Nanobody design against an archaeal RNA polymerase subunit K

A glutamate on a helix anchors this site, where the starting nanobody meets it with positive charge from both CDR1 and CDR3. The target is DNA-directed RNA polymerase subunit K from a Thermoproteota archaeon. Every structure here, and every gain, loss or tie, is estimated by computation and not measured.

Target sequence: MNSWCKLGPKRLTKYEKVKIVTIRALQLAKGAPPLLKDIPPYLRSPIEIAERELEAGVLPIVVERATKGGRVCRIKVKELLGHSGKS

Starting nanobody: QVQLQESGGGLVQAGGSLRLSCAASGTTISNFRMGWYRQAPGKEREFVATIFADDGTIYADSVKGRFTISRDNAKNTVYLQMNSLKPEDTAVYYCAVRTFSLLGRKYWGQGTQVTVSS

Structure prediction before any mutation:
Amino acid sequence: MNSWCKLGPKRLTKYEKVKIVTIRALQLAKGAPPLLKDIPPYLRSPIEIAERELEAGVLPIVVERATKGGRVCRIKVKELLGHSGKS
Amino acid sequence: QVQLQESGGGLVQAGGSLRLSCAASGTTISNFRMGWYRQAPGKEREFVATIFADDGTIYADSVKGRFTISRDNAKNTVYLQMNSLKPEDTAVYYCAVRTFSLLGRKYWGQGTQVTVSS
Repeated sequence: MNSWCKLGPKRLTKYEKVKIVTIRALQLAKGAPPLLKDIPPYLRSPIEIAERELEAGVLPIVVERATKGGRVCRIKVKELLGHSGKS
Repeated sequence: QVQLQESGGGLVQAGGSLRLSCAASGTTISNFRMGWYRQAPGKEREFVATIFADDGTIYADSVKGRFTISRDNAKNTVYLQMNSLKPEDTAVYYCAVRTFSLLGRKYWGQGTQVTVSS
């Protein structure tokens, strides 16, 4: 996370998680290959696969957050997953 | 049942090195992000390092350049190489994994003590 981009909590919000999982699940449902190896053969739900991909930190994505002044701050999802130490 | 066991802690002089290990059982770790955390007496547990399923890593600012997280999937084990240790690195070090789902359970090891003397 760059030093000037300090908007919001050092974790993904529930809204950000839902949006990421929904978009990724649609990609998987359209035939995008999963980014995880060794997915159990019985696991066919695009939503469940997308959730696992997010939690594993393999999605190459950023989230955008806006300042009150209108500047957009872009944060790598990995940065928001790695600092979360709580349950 | 997921279990994590840390090892490799001990007493070391400032400037020295230690390598911590976290052996996992009850699950294969290759598809999960794994993390190291630490807690000094009287302080809250703090983030140290994370390794993601694609082997990407991130570190707390206080340890960047000194600590390296790594993983050996064949041994189902995560490591923390700690170099240039300082007295302020003294803490109990915990390994953690978050398994499936957005509400997924986080599993913690029992911790290993690292003490850095001046």

Numbering runs sequentially along each chain, not by an antibody scheme. The glutamate is target E55, paired with binder R33 and R98. Nearby, the binder's CDR2 covers target A56 to V58 and K78 to G82, while its framework meets the target's C-terminal tail. All swaps are in the binder, and each candidate is built from and compared with the reference, the best design so far.

1. D54R + R98P underperforms badly in silico. In the reference, binder D54 forms a salt bridge with target K78, and binder R98 forms one with target E55. The candidate has no reliable docked structure. Putting arginine beside a lysine and proline in place of a charged partner could each explain that.

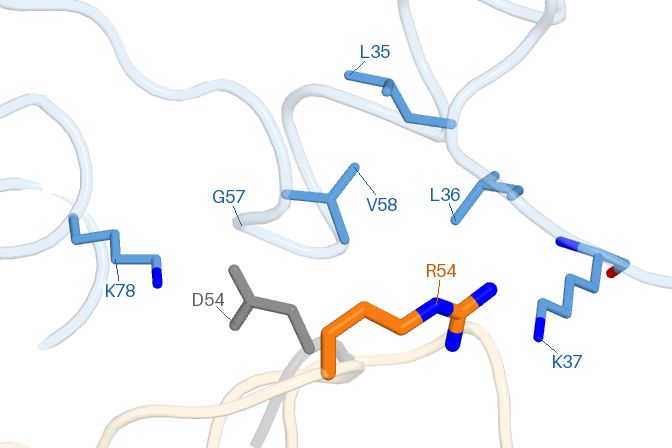
D54R near target V58 and K78, with the old side chain gray, the new one orange and target residues blue. Dashes in these pictures mark polar contacts in a single prediction; only those that persist from model to model count as bonds in the text.

2. A53L + F100L + S101N gives a large predicted loss. Binder A53 sits against target A56, their backbones hydrogen-bonded, while binder F100 rests on target R52 and binder S101 only grazes target E55. The new complex is too uncertain to read. Leucine may crowd the backbone pairing, or the aromatic ring may be missed.

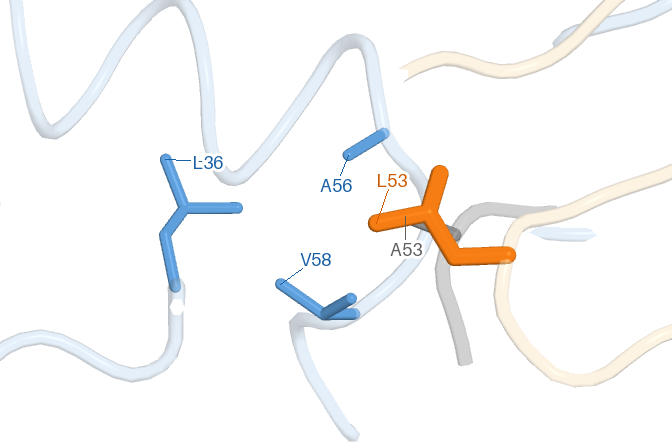
A53L beside target L36, A56 and V58.

3. With I58V + F100S, predicted affinity is much lower. Both swaps shrink side chains at the interface: binder I58 lies against target E79 and G82, and binder F100 against target R52. No dependable binding mode emerges, plausibly because too much contact surface is gone.

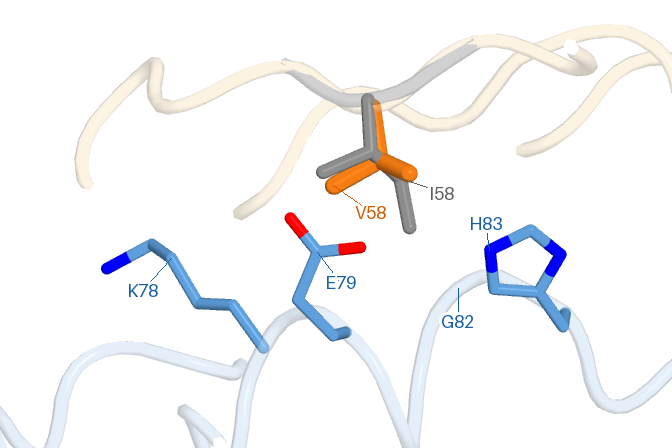
I58V overlaid on the reference pose, near target E79, G82 and H83.

4. D54Q + R98Y + S101L is a far poorer predicted binder. Neutral residues cannot keep the salt bridges from binder D54 to target K78 and from binder R98 to target E55. With no trustworthy placement for the candidate, their share of the loss cannot be separated from that of leucine 101.

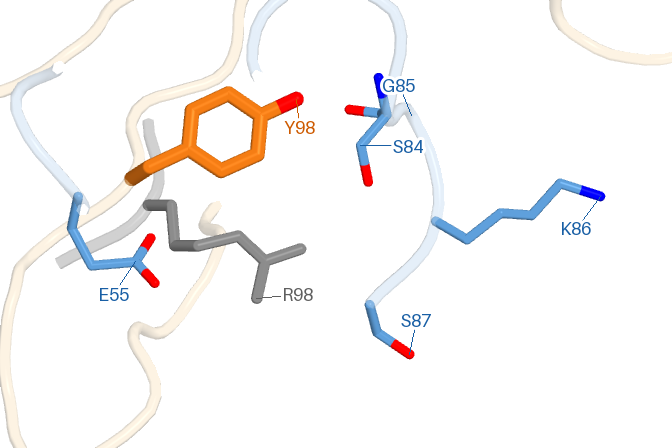
R98Y overlaid on the reference pose, near target E55 and S84 to S87.

5. N31F + A53L + L102N brings a steep predicted loss. Binder N31 normally touches target L36 and hydrogen-bonds to the backbone of target K37, which a phenylalanine side chain cannot do. Binder L102 gives up its nonpolar surface against target K17, and position 53 is again enlarged. Any of these could account for the unresolved docking.

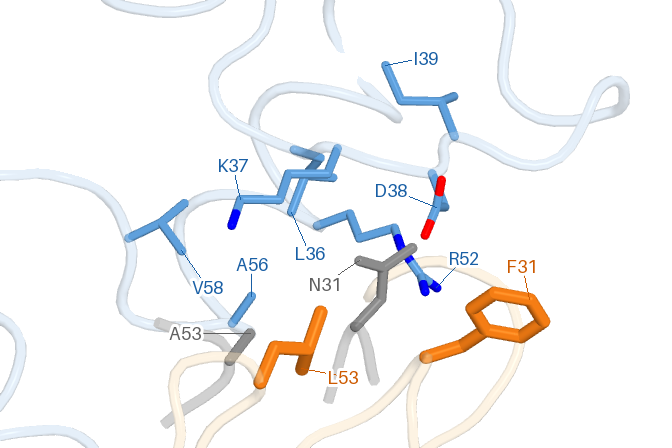
N31F and A53L near target L36, K37 and A56.

6. F52Y + L102I underperforms in silico. Binder Y52 keeps the ring's contacts with target G57, K78 and L81 and adds a hydrogen bond to the K78 backbone. However, binder I102 has no consistent hold on target K17, and among other shifts, binder K106 loses its hydrogen bond to target S84. The weakened CDR3 contacts may outweigh the new bond.

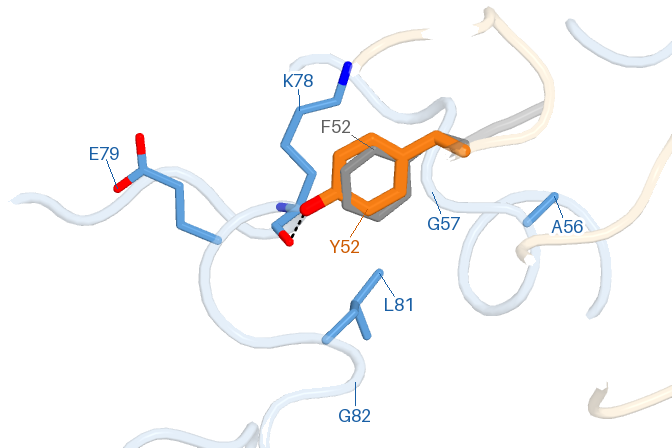
F52Y among target G57, K78 and L81.

7. For F100Q + L102K, predicted affinity drops sharply. The reference lays binder F100 and L102 against target R52 and K17, whose long side chains offer nonpolar surface despite their charges. The candidate cannot be placed reliably. Polar replacements probably suit that surface less well, and the new lysine may repel target K17.

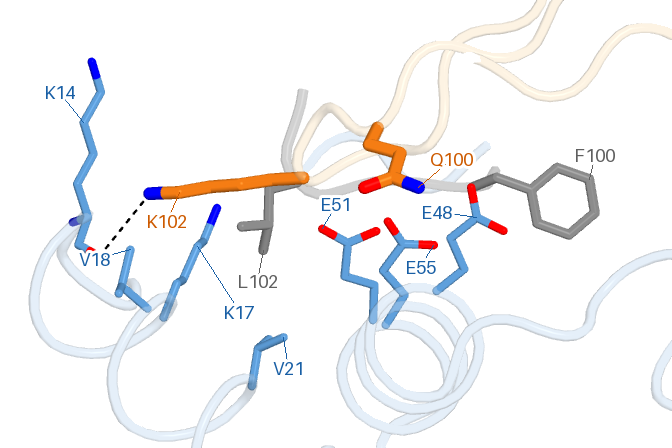
F100Q and L102K near target K17, V21, E51 and E55.

8. F52N + D54N underperforms by a wide margin in silico. It gives up the binder's ring against target G57, K78 and L81, along with the salt bridge to K78, and its docking is uncertain. Asparagine is probably too small and polar to replace that ring, though the swaps are not tested apart here.

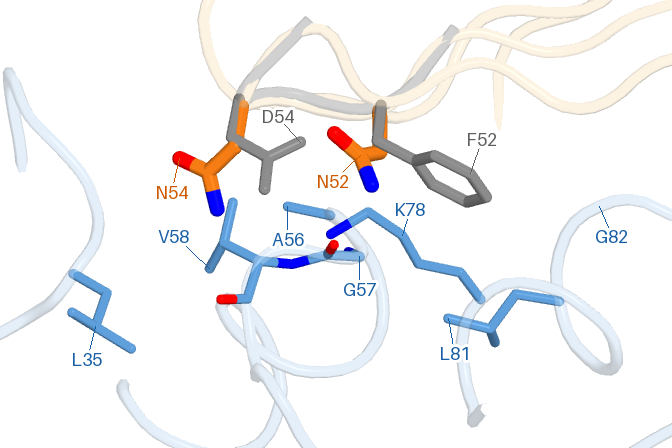
F52N and D54N overlaid on the reference pose, near target G57, V58, K78 and L81.

9. G56R + K106E is a much poorer predicted binder. Binder G56 only brushes target K78, and binder K106 hydrogen-bonds to the backbone of target S84. No credible complex results. Arginine may strain the CDR2 turn or repel target K78, and glutamate cannot donate a hydrogen bond as lysine does.

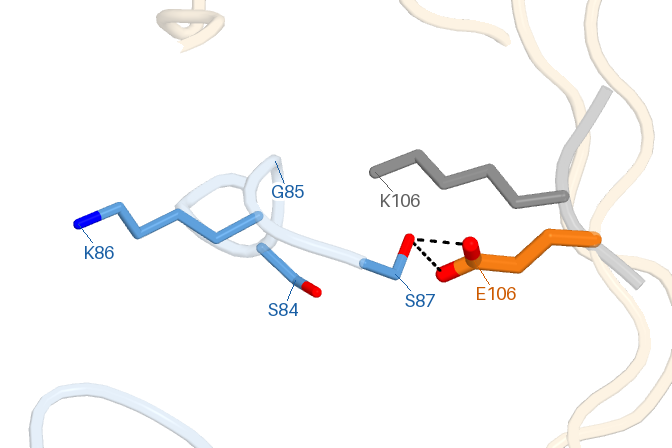
K106E beside target S84 to S87.

10. D54N + I58R + R98K outperforms the reference in silico. Binder R58 keeps contact with target E79 and, unlike isoleucine, hydrogen-bonds to target H83 and the backbones of K78 and L81. Binder K98 preserves the salt bridge to target E55. Binder N54 still touches target V58 but has no bridge to K78, so that charge pair appears dispensable here. The new hydrogen bonds are a plausible source of the gain, and all three swaps carry forward.

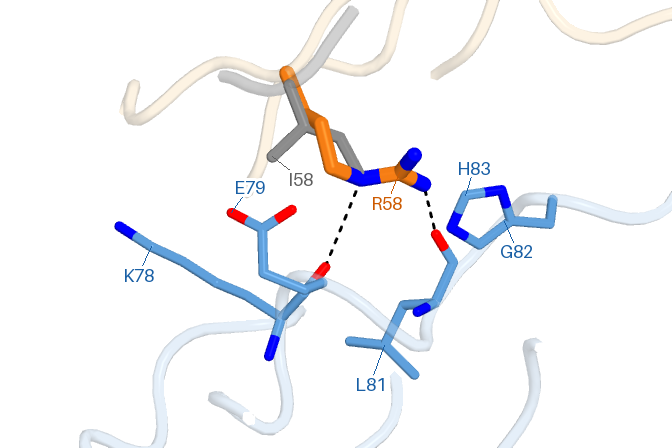
I58R near target K78, E79, L81 and H83.

11. S30R + K98R leaves predicted affinity essentially unchanged. Binder S30 has no lasting target contact, and R30 only skims target D38. Binder R98 bridges to target E55 just as K98 does, suggesting that either basic residue serves. The reference keeps S30 and K98.

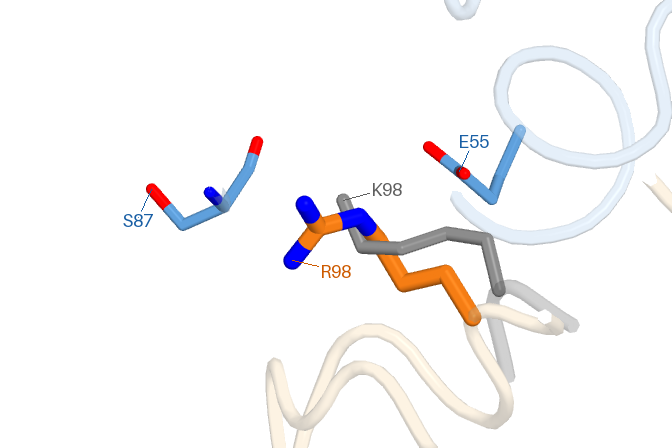
K98R with target E55 and S87.

12. A53E + K98Y produces a large predicted loss. Tyrosine removes a salt bridge to target E55, while glutamate brings bulk and negative charge to the backbone pairing with neighboring target A56. Both are reasonable suspects, but the modelled complex is too doubtful to distinguish them.

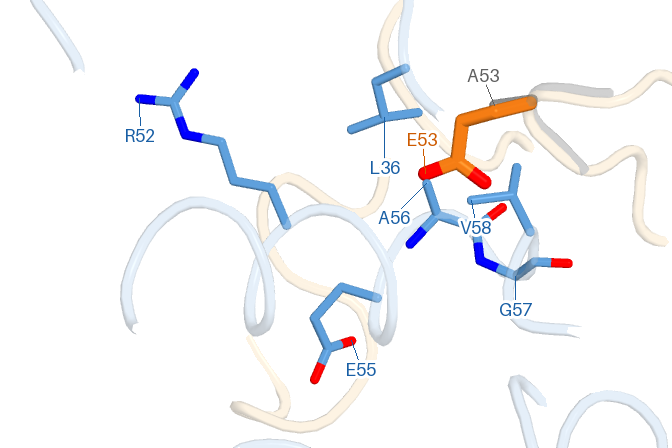
A53E overlaid on the reference pose, near target R52, E55 and A56.

13. Predicted affinity is far lower for F52Y + R58V. Valine cannot make binder R58's side-chain hydrogen bonds around target K78, L81 and H83, and the candidate finds no convincing placement. Since tyrosine 52 fits against the target in candidate 6, valine is the likelier cause.

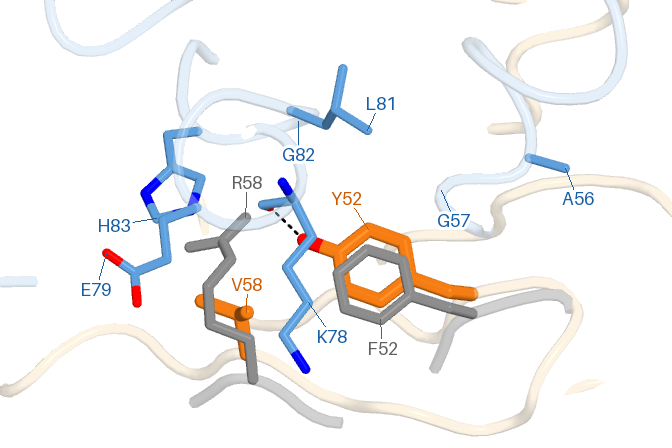
F52Y and R58V near target G57, K78, L81 and H83.

14. T50Q + F52Y is a better predicted binder. Binder T50 has no stable target contact in the reference, whereas the longer Q50 hydrogen-bonds to the backbone of target L81. Binder Y52 stays against target G57 and K78 and bonds to the K78 backbone, though it loses touch with L81. Binder R58 gives up its own bond to K78. Both swaps carry forward, and tyrosine's mixed results suggest that its value depends on the accompanying changes.

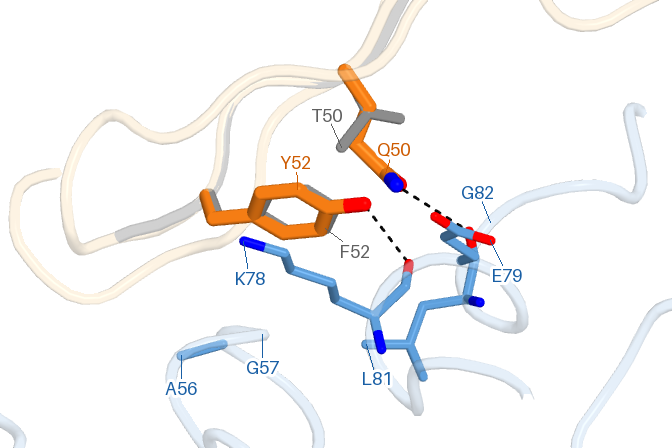
T50Q and F52Y near target G57, K78 and L81.

15. R58N + T99H yields a predicted gain. By now binder R58 touches target E79 and hydrogen-bonds to the backbone of target L81, and N58 trades these for a hydrogen bond to target H83. Binder H99, like the threonine before it, makes only glancing contact with target E55. The contacts do not clearly explain the improvement. Both swaps join the reference.

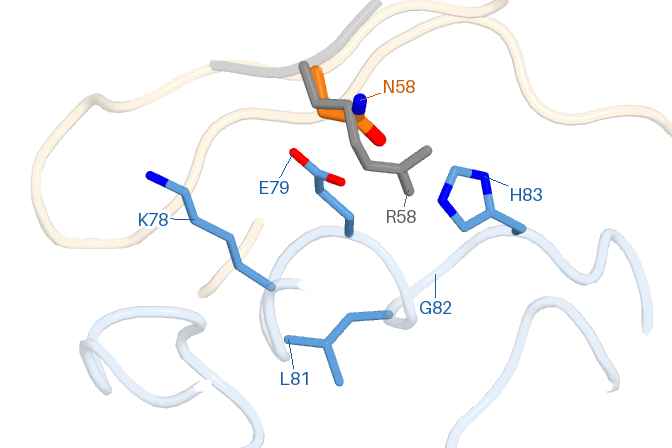
R58N near target E79, L81 and H83.

16. R33Y + K106D underperforms heavily in silico. Binder R33 forms a salt bridge with target E55, hydrogen-bonds to its backbone and leans on target A56 and L81. Tyrosine cannot supply that charge, and aspartate cannot replace binder K106 as a donor to target S84. No reliable complex is predicted, and either swap could be responsible.

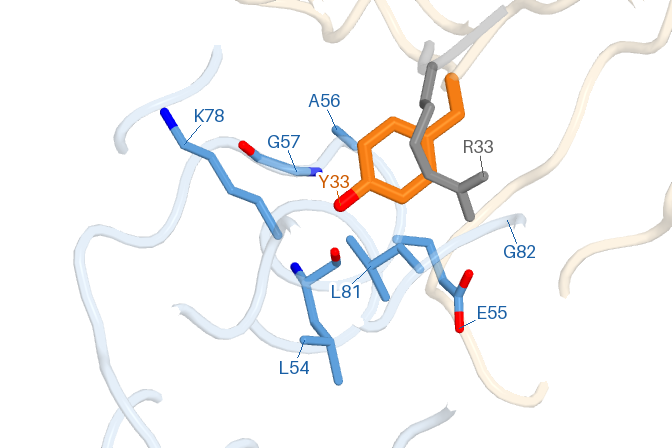
R33Y overlaid on the reference pose, near target E55, A56 and L81.

The best design overall is candidate 15, which differs from the start by T50Q + F52Y + D54N + I58N + R98K + T99H. Its predicted affinity is much higher than that of the starting nanobody, and its interface is modelled with confidence.

Final nanobody: QVQLQESGGGLVQAGGSLRLSCAASGTTISNFRMGWYRQAPGKEREFVAQIYANDGTNYADSVKGRFTISRDNAKNTVYLQMNSLKPEDTAVYYCAVKHFSLLGRKYWGQGTQVTVSS

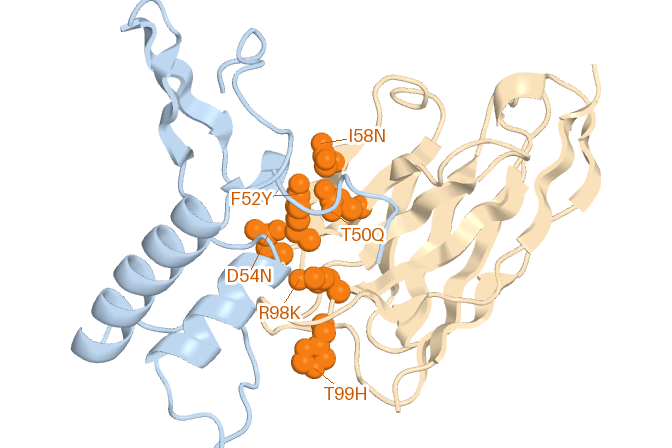
The final complex, with the target pale blue, the binder pale orange and side chains changed from the start as orange spheres.

The predictions favor a binder that meets target E55 with positive charge, from arginine at 33 and lysine or arginine at 98. Along target K78 to H83 they favor hydrogen-bonding side chains: binder Q50 to the L81 backbone, an aromatic Y52 to the K78 backbone, and N58 to H83. Neutral asparagine is acceptable at binder position 54. The favored designs also keep a small binder A53 paired with target A56, and binder N31 and K106 bonded to the backbones of target K37 and S84. Nonpolar CDR3 residues complete the interface, with binder F100 on target R52 and binder L102 on target K17, V21 and E51.

The changes to avoid in the binder are loss of charge at 33 or 98, bulk at 53, a small polar residue at 52, valine at 58, acids at 106, and replacement of F100 or L102. Each appears only alongside other swaps, so these are patterns in the predictions and not isolated effects.